# Editing a nanobody against a TPR protein from Methanohalophilus

The target was a TPR repeat-containing protein from Methanohalophilus, or possibly one domain of it. Its site combined a loop of hydrophobic and acidic residues with neighbouring helices bearing aromatic, aliphatic and polar side chains.

Target sequence: MEGMAAEKWFQLGFHAEYPEDKIRCYSRVLEVEKDSLIWDNEAIALVWTNKGIAHSDLTEYQEAIRCFDHALELDGNNPDIWYNRGIVYS

Starting nanobody: QVKLQESGGGLVQPGGSLRLSCASSVPLSRFNAMGWYRQAPGKQRELVAGILRSGSTNYADSVKGRFTISRDDAKNTVFLQMNSLTTEDTAVYYCNALEIEGRDILDYWGQGTQVTVSS

Modelled complex:
């Protein structure tokens, strides 16, 4: 198990120029973080949030909402997640 | 500037014990999680134990029951108590911390401390 894989994929996604690349990288984080002992729910919720924002940037609003809902399952009182979800409906 | 400094490594006989320390230059409350990794000669670095800000702990199967991770927030220090050591525990042990900053997740690493289990 290599916890550095999740961090490396996250950084690639965070710094990627295009939303399609962000989504690819964040999806990889979500696949490999299951083997991490130190990625907590807040960190995982942030990955879902960032993936949702990238989907929203591509006007993929159903996918964005699904991502934000995953984030809220992990961090349900986070106002930033609710804010991003709300923007989709504006 | 965040700095992590490991200590407590050394030479120990099989069946022995060691306690590793990781001192942080900043309060541990900044970090969402901290953990210990190890890298044995010819192997990839592997996660050994983690402790979340909540206090929840997790362990690799190979160390469960023998190693205990803990933290002392007043001393800005995370510990790894290693009991019942075997030669397969020989490795460089690294302290690691994760910090959420805005929409970024940052990681910090110490320089490592050598643990050698040998007759």
């Amino acid at each position: 198990m290599e916890g550095m894989a999740a961090e490396k994929w996250f950084q690639l996604g965070f710094h990627a120029e295009y939303p399609e690349d962000k989504i690819r990288c964040y999806s990889r984080v979500l696949e490999v973080e299951k083997d991490s002992l130190i990625w907590d729910n807040e960190a995982i919720a942030l990955v879902w949030t960032n993936k949702g924002i990238a989907h929203s940037d591509l006007t993929e609003y159903q996918e964005a909402i699904r991502c934000f809902d995953h984030a809220l399952e992990l961090d349900g009182n986070n106002p930033d997640i609710w804010y991003n979800r709300g923007i989709v409906y504006s | 500037q965040v700095k992590l400094q490991e200590s407590g490594g050394g030479l120990v006989q099989p069946g022995g014990s060691l306690r590793l320390s990781c001192a942080s230059s900043v309060p541990l409350s900044r970090f969402n999680a901290m953990g210990w990794y190890r890298q044995a000669p010819g192997k990839q670095r592997e996660l050994v134990a983690g402790i979340l800000r909540s206090g929840s702990t997790n362990y690799a199967d190979s160390v469960k029951g023998r190693f205990t991770i803990s933290r002392d927030d007043a001393k800005n220090t995370v510990f790894l108590q290693m009991n019942s050591l075997t030669t397969e525990d020989t490795a460089v042990y690294y302290c690691n911390a994760l910090e959420i900053e805005g929409r970024d997740i940052l990681d910090y690493w110490g320089q490592g401390t050598q643990v050698t289990v040998s007759s």

Numbering runs sequentially along each chain, without an antibody scheme. Every structure and every effect on binding described here was computed, not measured.

Initially, the binder's CDR1, CDR2 and nearby framework gathered around the target's loop, Leu37 to Asp40, while CDR3 lay across the helices. Edited residues always belong to the binder, and their contact partners to the target. Each mutant was made from, and compared with, the best design so far.

## Asn32 to Gln, Leu52 to Phe, Ser54 to Asp

The first mutant had glutamine in place of Asn32, phenylalanine in place of Leu52 and aspartate in place of Ser54. Asn32, in CDR1, had hydrogen-bonded to the target's Glu42. In CDR2, Leu52 had rested against Ile38 and Asp40, while Ser54 had no lasting partner. The combination was expected to hurt badly. No reliable pose emerged, so the cause could not be traced.

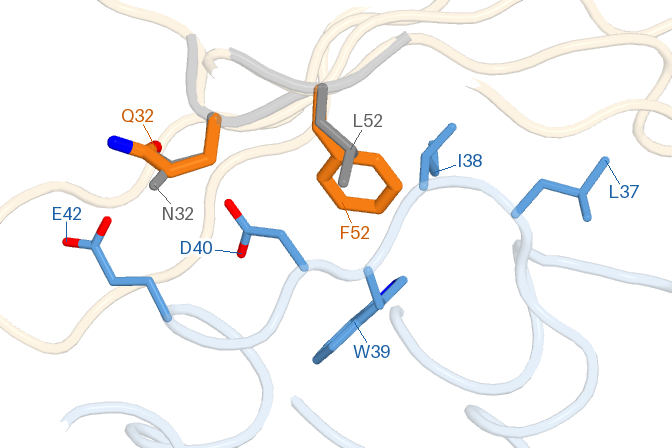
Phe52 and Gln32 laid onto the earlier pose near target Leu37 to Asp40 and Glu42, with old side chains gray, new ones orange and target residues blue. These views use one predicted model apiece and draw its polar contacts as dashes; a bond that most other predictions lack is treated as absent in the text.

## Asn32 to Gln, Leu52 to Asn

Glutamine in place of Asn32, the partner of target Glu42, now came with asparagine in place of Leu52, which had covered Ile38 and Asp40. This too was expected to hurt severely, and the binder could not be placed with confidence. The shared glutamine was a suspect, though neither mutant isolated it.

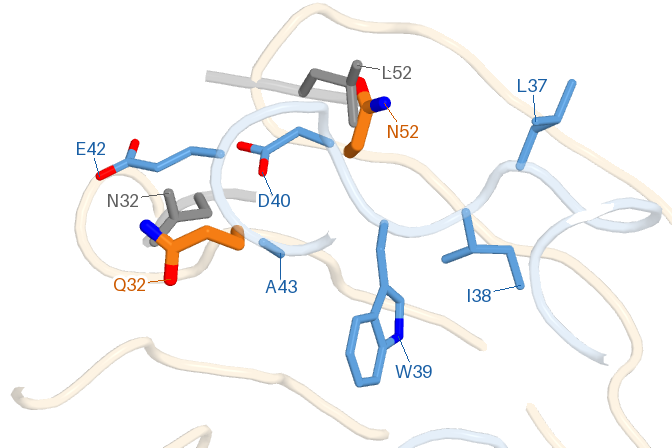
Asn52 and Gln32 with target Leu37 to Asp40, Glu42 and Ala43.

## Ala33 to Ser

Serine went in place of Ala33, a CDR1 residue lying against the target's Ile38. The edit was expected to help greatly and was carried forward. Ser33 kept that contact and added a hydrogen bond to the Ile38 backbone. A hydroxyl probably satisfied an exposed backbone group while demanding little extra room.

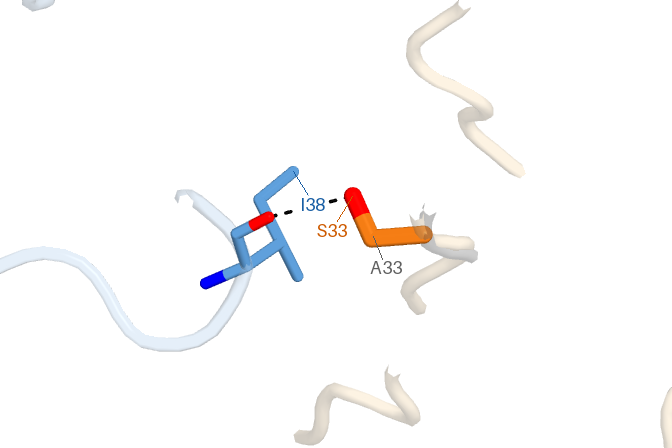
Serine in place of Ala33, beside target Ile38.

## Ile100 to Tyr, Arg103 to His

In CDR3, tyrosine in place of Ile100 accompanied histidine in place of Arg103. Ile100 had touched the target's Glu42, Ala43 and Leu46; Arg103 had lain along Leu46 and Ile53, its backbone bonded to Asn50. Together they were expected to hurt.

Tyr100 gained a hydrogen bond to Asp40 and His103 gained bonds to Asn50 and Asp80, but they left Leu46 and Ile53 respectively. The binder's Asn32 also lost Glu42. The new polar contacts apparently did not repay those losses.

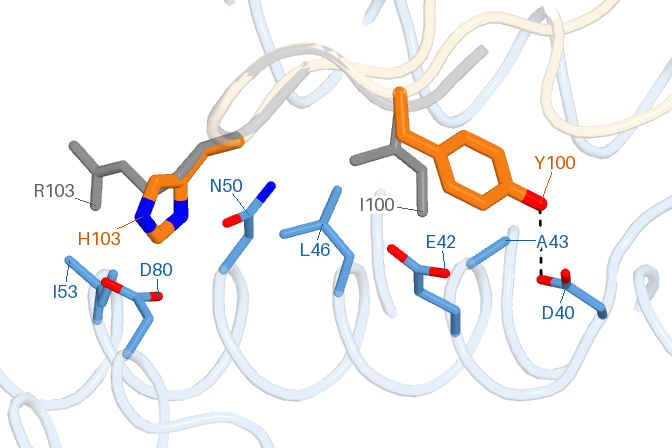
His103 and Tyr100 among target Asp40, Glu42, Leu46, Asn50, Ile53 and Asp80.

## Ile105 to Ser

This mutant carried serine in place of Ile105, whose side chain had nestled among the target's Phe10, Trp39, Ala43 and Leu46 while its backbone bonded to Gln11. It was expected to hurt heavily, and no dependable pose remained. A small polar residue presumably left this hydrophobic pocket unfilled.

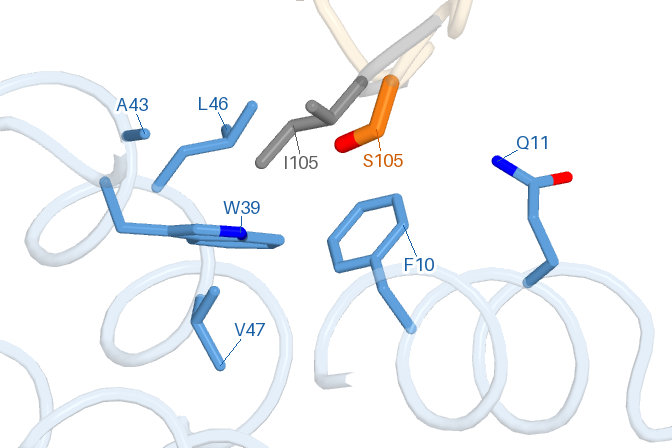
Ser105 laid onto the earlier pose, among target Phe10, Gln11, Trp39, Ala43 and Leu46.

## Leu98 to Tyr, Arg103 to Leu

Tyrosine in place of Leu98 was paired with leucine in place of Arg103. Leu98, in CDR3, had contacted the target's Glu7, Ile38 and Trp39, and Arg103 had spanned Leu46 and Ile53. The pair was expected to hurt. Tyr98 left Glu7, reached Ala43 and hydrogen-bonded to Asp40, while Leu103 lost Leu46. Thinner coverage of the helix may have mattered, but either edit could have been responsible.

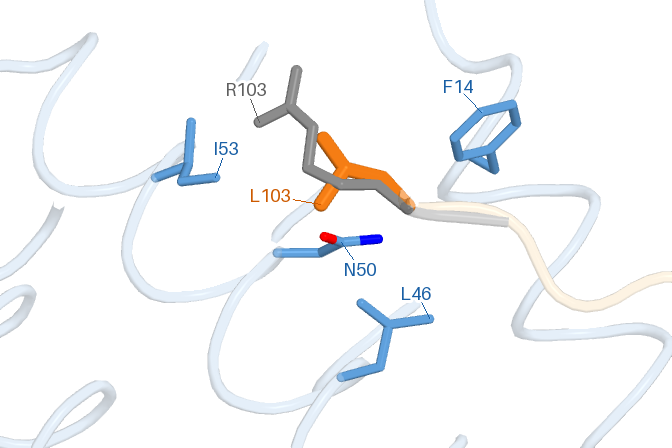
Leucine in place of Arg103, with target Phe14, Leu46, Asn50 and Ile53.

## Met34 to Trp, Asn58 to Val

Next came tryptophan in place of Met34, which had only grazed the target's Ile38, and valine in place of Asn58, which had touched Leu37 and hydrogen-bonded to its backbone. These were expected to hurt considerably.

Val58 still touched Leu37 but could not make the bond, and Trp34 remained marginal. The binder's Arg103 gained a salt bridge to Asp80. The lost bond is one plausible cause; another is crowding, since position 34 usually points into the nanobody's core.

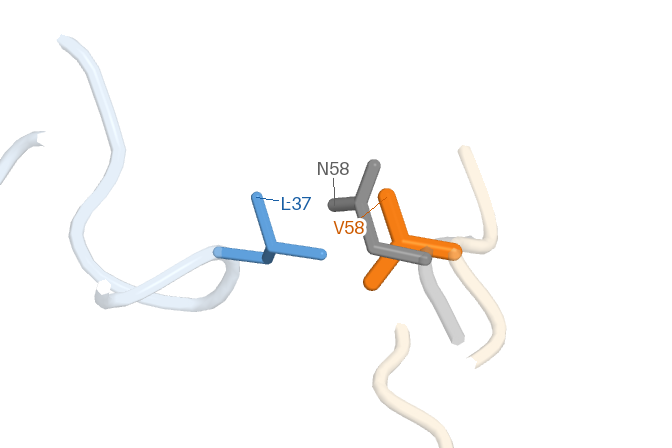
Valine in place of Asn58, beside target Leu37.

## Gly50 to Tyr, Asn96 to Trp, Arg103 to Trp

Here tyrosine stood in place of Gly50, and tryptophan in place of both Asn96 and Arg103. Gly50 had brushed the target's Leu37 and Ile38, Asn96 had brushed Ile38, and Arg103 had met Leu46, Asn50 and Ile53. The set was expected to hurt badly, with no credible pose. Large rings at 50 and 96 may have crowded out the target's loop.

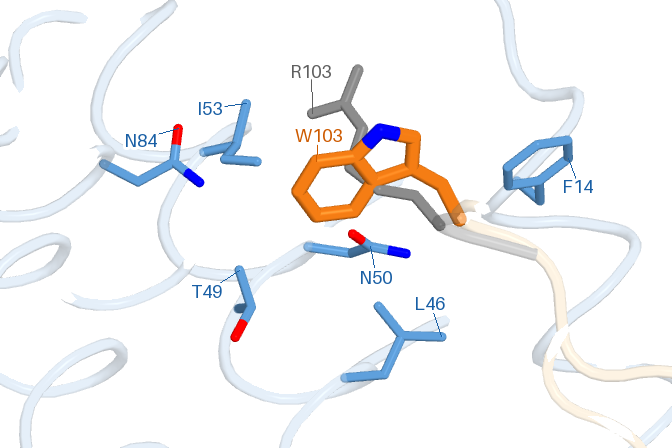
Tryptophan in place of Arg103, with target Phe14, Leu46, Asn50, Ile53 and Asn84.

## Asn32 to Ala, Ser33 to Arg, Ile105 to Val

Alanine in place of Asn32 and arginine in place of Ser33 changed the residues bonded to the target's Glu42 and Ile38, while valine in place of Ile105 changed the one beside Phe10 and Trp39. This mutant was expected to hurt severely, and its placement was uncertain. Disturbing several anchors at once was probably too much.

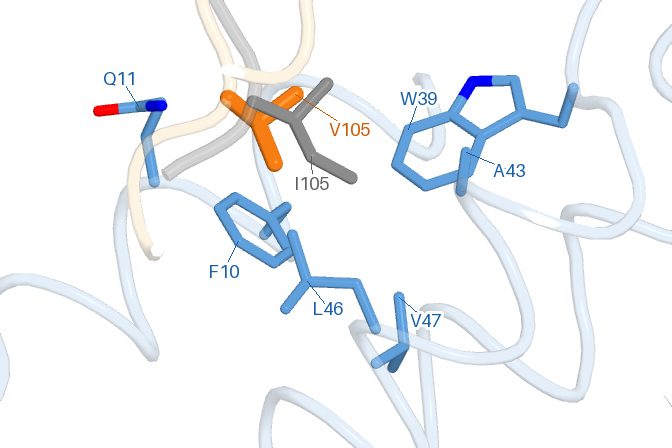
Val105 laid onto the earlier pose, among target Phe10, Trp39, Ala43 and Leu46.

## Arg103 to Tyr, Asp104 to Asn

Tyrosine in place of Arg103 came with asparagine in place of Asp104. The arginine had lain along the target's Leu46 and Ile53, and the aspartate had touched Phe14 and hydrogen-bonded to Gln11. The pair was expected to help, and both edits were kept.

Tyr103 preserved the hydrophobic contacts and the backbone bond to Asn50, leaned against Asn50 and hydrogen-bonded to Asn84. Asn104 retained its partners while shedding a negative charge near an acidic target. Either change could explain the gain.

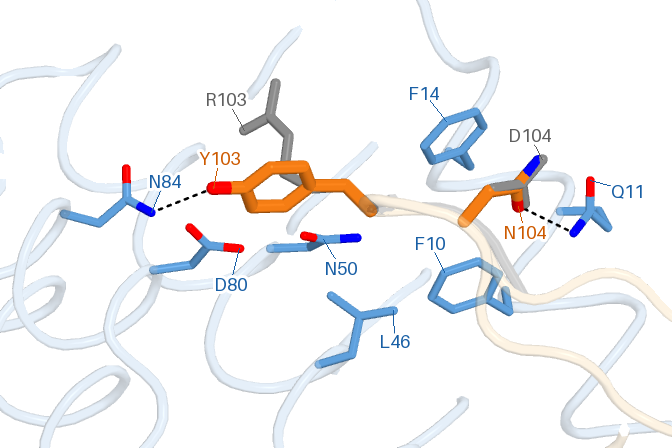
Tyr103 and Asn104 with target Gln11, Phe14, Leu46, Asn50 and Asn84.

## Tyr59 to Glu, Tyr103 to Asn

Glutamate went in place of Tyr59, at the fringe of the target's Leu37, and asparagine in place of Tyr103, the partner of Leu46, Asn50, Ile53 and Asn84. The result was expected to hurt.

Asn103 kept the backbone bond and touched Phe14 but lost Leu46, Ile53 and Asn84, probably for lack of reach. Glu59 stayed peripheral, yet the binder's Asn58 lost its bond to Leu37 and its Leu47 left Ser36, so both regions may have contributed.

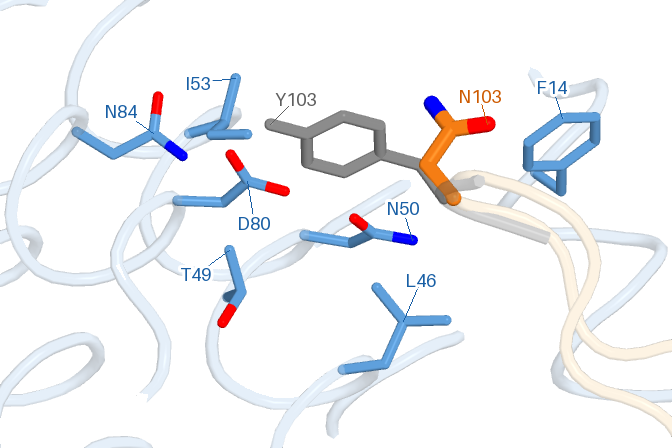
Asparagine in place of Tyr103, with target Phe14, Leu46, Asn50, Ile53 and Asn84.

## Ser33 to Leu, Ile100 to Val, Ile105 to Tyr

This mutant combined leucine in place of Ser33, valine in place of Ile100 and tyrosine in place of Ile105. The old residues had engaged, respectively, the target's Ile38, its Glu42 and Ala43, and its hydrophobic pocket. It was expected to hurt greatly, and no trustworthy pose was found. Leucine cannot make the serine's hydrogen bond, and tyrosine may have overfilled the pocket.

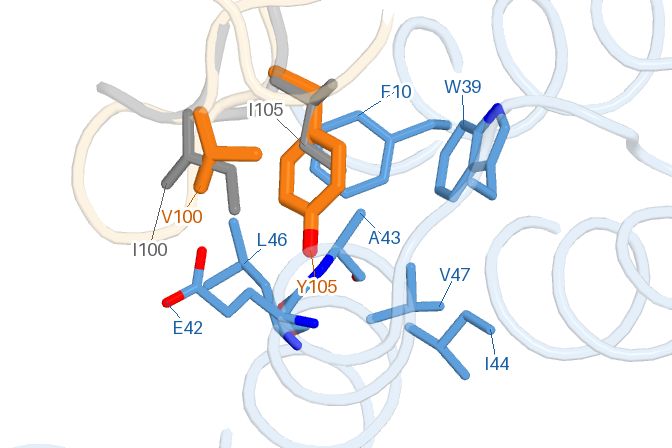
Tyr105 and Val100 laid onto the earlier pose, near target Phe10, Trp39, Glu42, Ala43 and Leu46.

## Asp107 to Ser

Serine was put in place of Asp107, a CDR3 residue by then only skimming the target's Glu7. It was expected to make essentially no difference and was not kept. Ser107 was equally marginal, suggesting that this position contributed little.

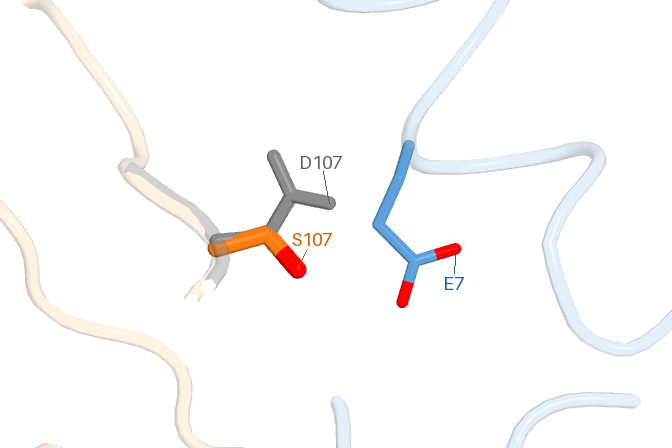
Serine in place of Asp107, near target Glu7.

## Ser56 to Thr, Ile100 to Val, Glu101 to Arg

The edits were threonine in place of Ser56, valine in place of Ile100 and arginine in place of Glu101. Only Ile100 had made consistent contacts, with the target's Glu42 and Ala43. Together they were expected to help, and all were carried forward.

Val100 kept those contacts, while Thr56 and Arg101 found no regular partner. The binder's Asn32 settled against Asp40, and its Leu47 left Ser36. The contacts did not clearly explain the gain, although the charge reversal at 101 may have suited the acidic target.

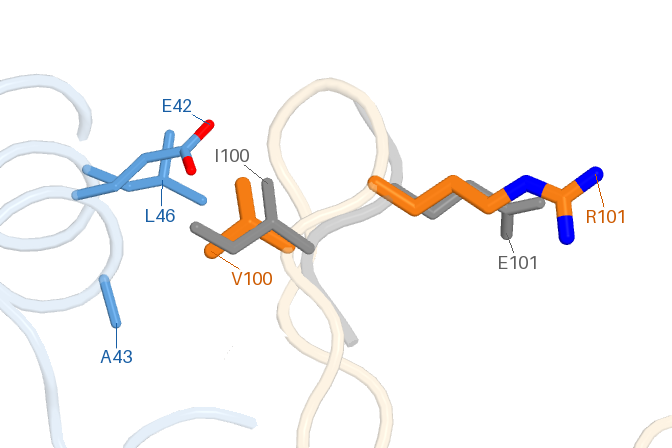
Val100 and Arg101 with target Glu42, Ala43 and Leu46.

## Leu52 to Pro

Proline was tried in place of Leu52, which had rested against the target's Ile38 and Asp40. It was expected to hurt badly. Pro52 made only glancing contact with the loop, and the binder's framework residues Tyr37 and Leu47 both lost Ile38, with Tyr37 bonding to Glu7 instead. Proline may have distorted CDR2 and shifted the whole grip.

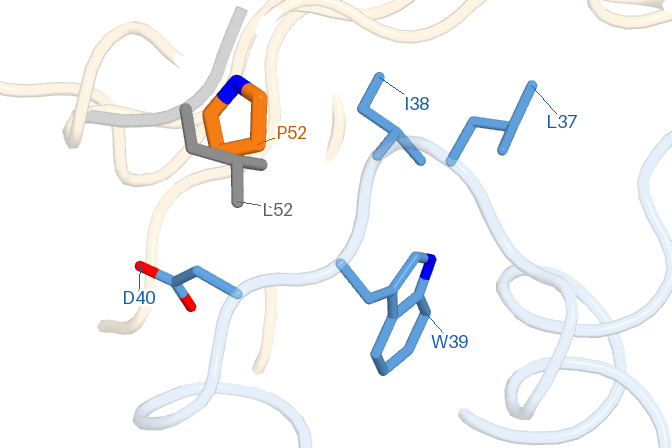
Proline in place of Leu52, beside target Leu37 to Asp40.

## Leu52 to Ala, Ile105 to Val

Alanine in place of Leu52 shortened the residue over the target's Ile38 and Asp40, and valine in place of Ile105 shortened the one in the pocket. These were expected to hurt. Ala52 no longer held any contact; Val105 kept Phe10, Trp39 and the Gln11 bond but lost Ala43 and Leu46. Both looked too short, though their effects were not separated.

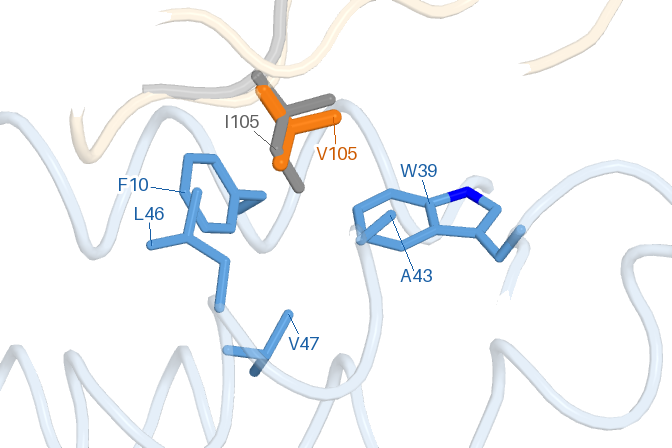
Valine in place of Ile105, among target Phe10, Trp39, Ala43 and Leu46.

## Leu52 to Gln

With glutamine in place of Leu52, the neighbour of target Ile38 and Asp40, binding was expected to stay about the same, and leucine was retained. Gln52 touched Asp40 and hydrogen-bonded to the backbone of Leu37 and Trp39, while both it and the binder's Leu98 lost Ile38. Polar bonds seemingly offset the lost hydrophobic contact.

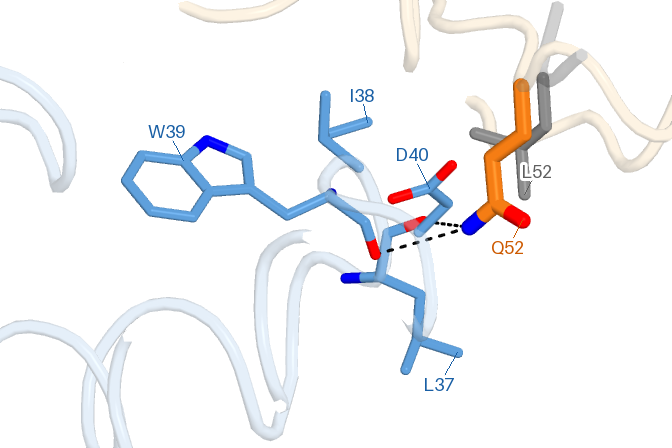
Glutamine in place of Leu52, beside target Leu37 to Asp40.

## Asn32 to Leu

Leucine went in place of Asn32, which by now hydrogen-bonded to both Asp40 and Glu42 of the target. This single edit was expected to hurt severely. Leu32 merely grazed Ile38, Asp40 and Ala43, and the binder's Val100 lost Glu42 and Ala43. Leucine is close to asparagine in size, so the missing amide was the likely cause.

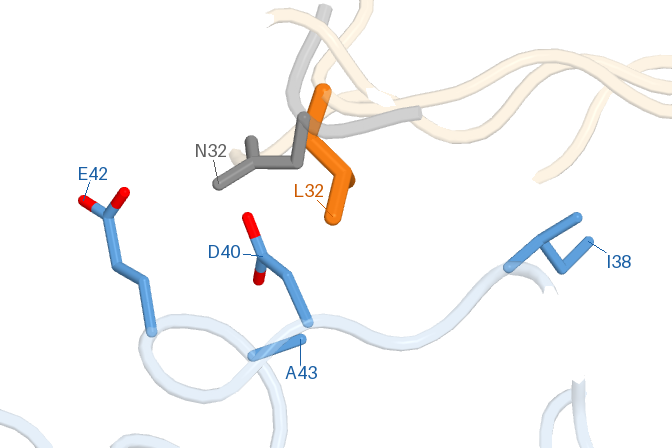
Leucine in place of Asn32, with target Ile38, Asp40, Glu42 and Ala43.

## Asn32 to Gln, Tyr103 to Arg

Glutamine in place of Asn32, the partner of target Asp40 and Glu42, accompanied arginine in place of Tyr103, which had touched Leu46 and Ile53 and bonded to Asn84. The pair was expected to hurt heavily.

Gln32 kept the Glu42 bond but lost the one to Asp40, and Arg103 lost Asn84. The binder's Tyr37 and Val100 also left Ile38 and Glu42 respectively. Since arginine had been tolerated earlier, the longer amide at 32 was the likelier problem, though it was never tested alone.

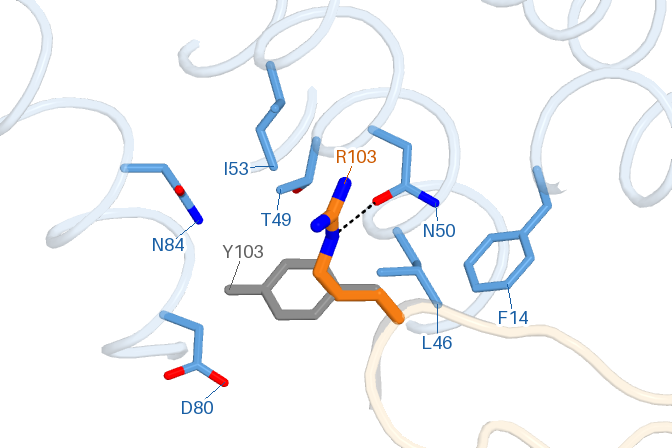
Arginine in place of Tyr103, with target Leu46, Asn50, Ile53 and Asn84.

## The final design

The best design overall carried Ser33, Thr56, Val100, Arg101, Tyr103 and Asn104. These edits were collectively expected to help greatly relative to the start, and the interface was predicted with confidence.

Final nanobody: QVKLQESGGGLVQPGGSLRLSCASSVPLSRFNSMGWYRQAPGKQRELVAGILRSGTTNYADSVKGRFTISRDDAKNTVFLQMNSLTTEDTAVYYCNALEVRGYNILDYWGQGTQVTVSS

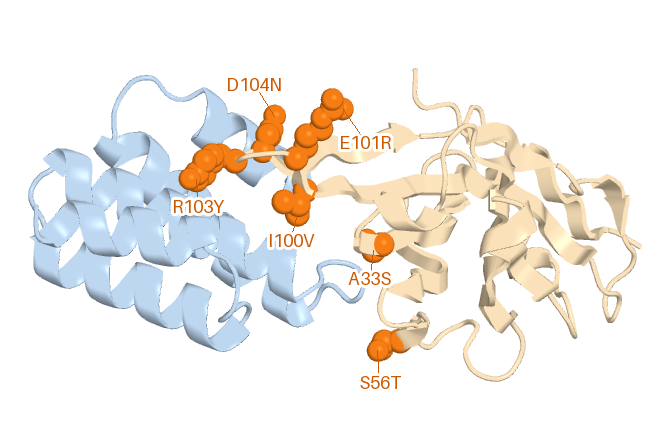
The final complex, with the target pale blue, the binder pale orange and side chains that differ from the start as orange spheres.

## What this target wants from a binder

At the target's loop, the predictions favored small, well-placed polar groups: serine at binder position 33 for the Ile38 backbone, asparagine at 32 for Asp40 and Glu42, and probably asparagine at 58 for the Leu37 backbone. The binder's Tyr37, Leu47 and Leu98 surrounded Ile38, and its Arg53 formed a salt bridge with Glu42. Position 52 accepted leucine or glutamine, both long enough to engage the loop.

On the helices, they favored isoleucine at 105 to fill the pocket of Phe10, Trp39, Ala43 and Leu46, and a compact aliphatic residue at 100. Tyrosine at 103, covering Leu46 and Ile53 and reaching Asn84, was favored together with asparagine at 104, which bonded to Gln11.

The predictions argued against proline at 52, serine at 105 and every replacement tried for Asn32. With less certainty, they also disfavored bulky additions around the target's loop and shorter side chains at 103.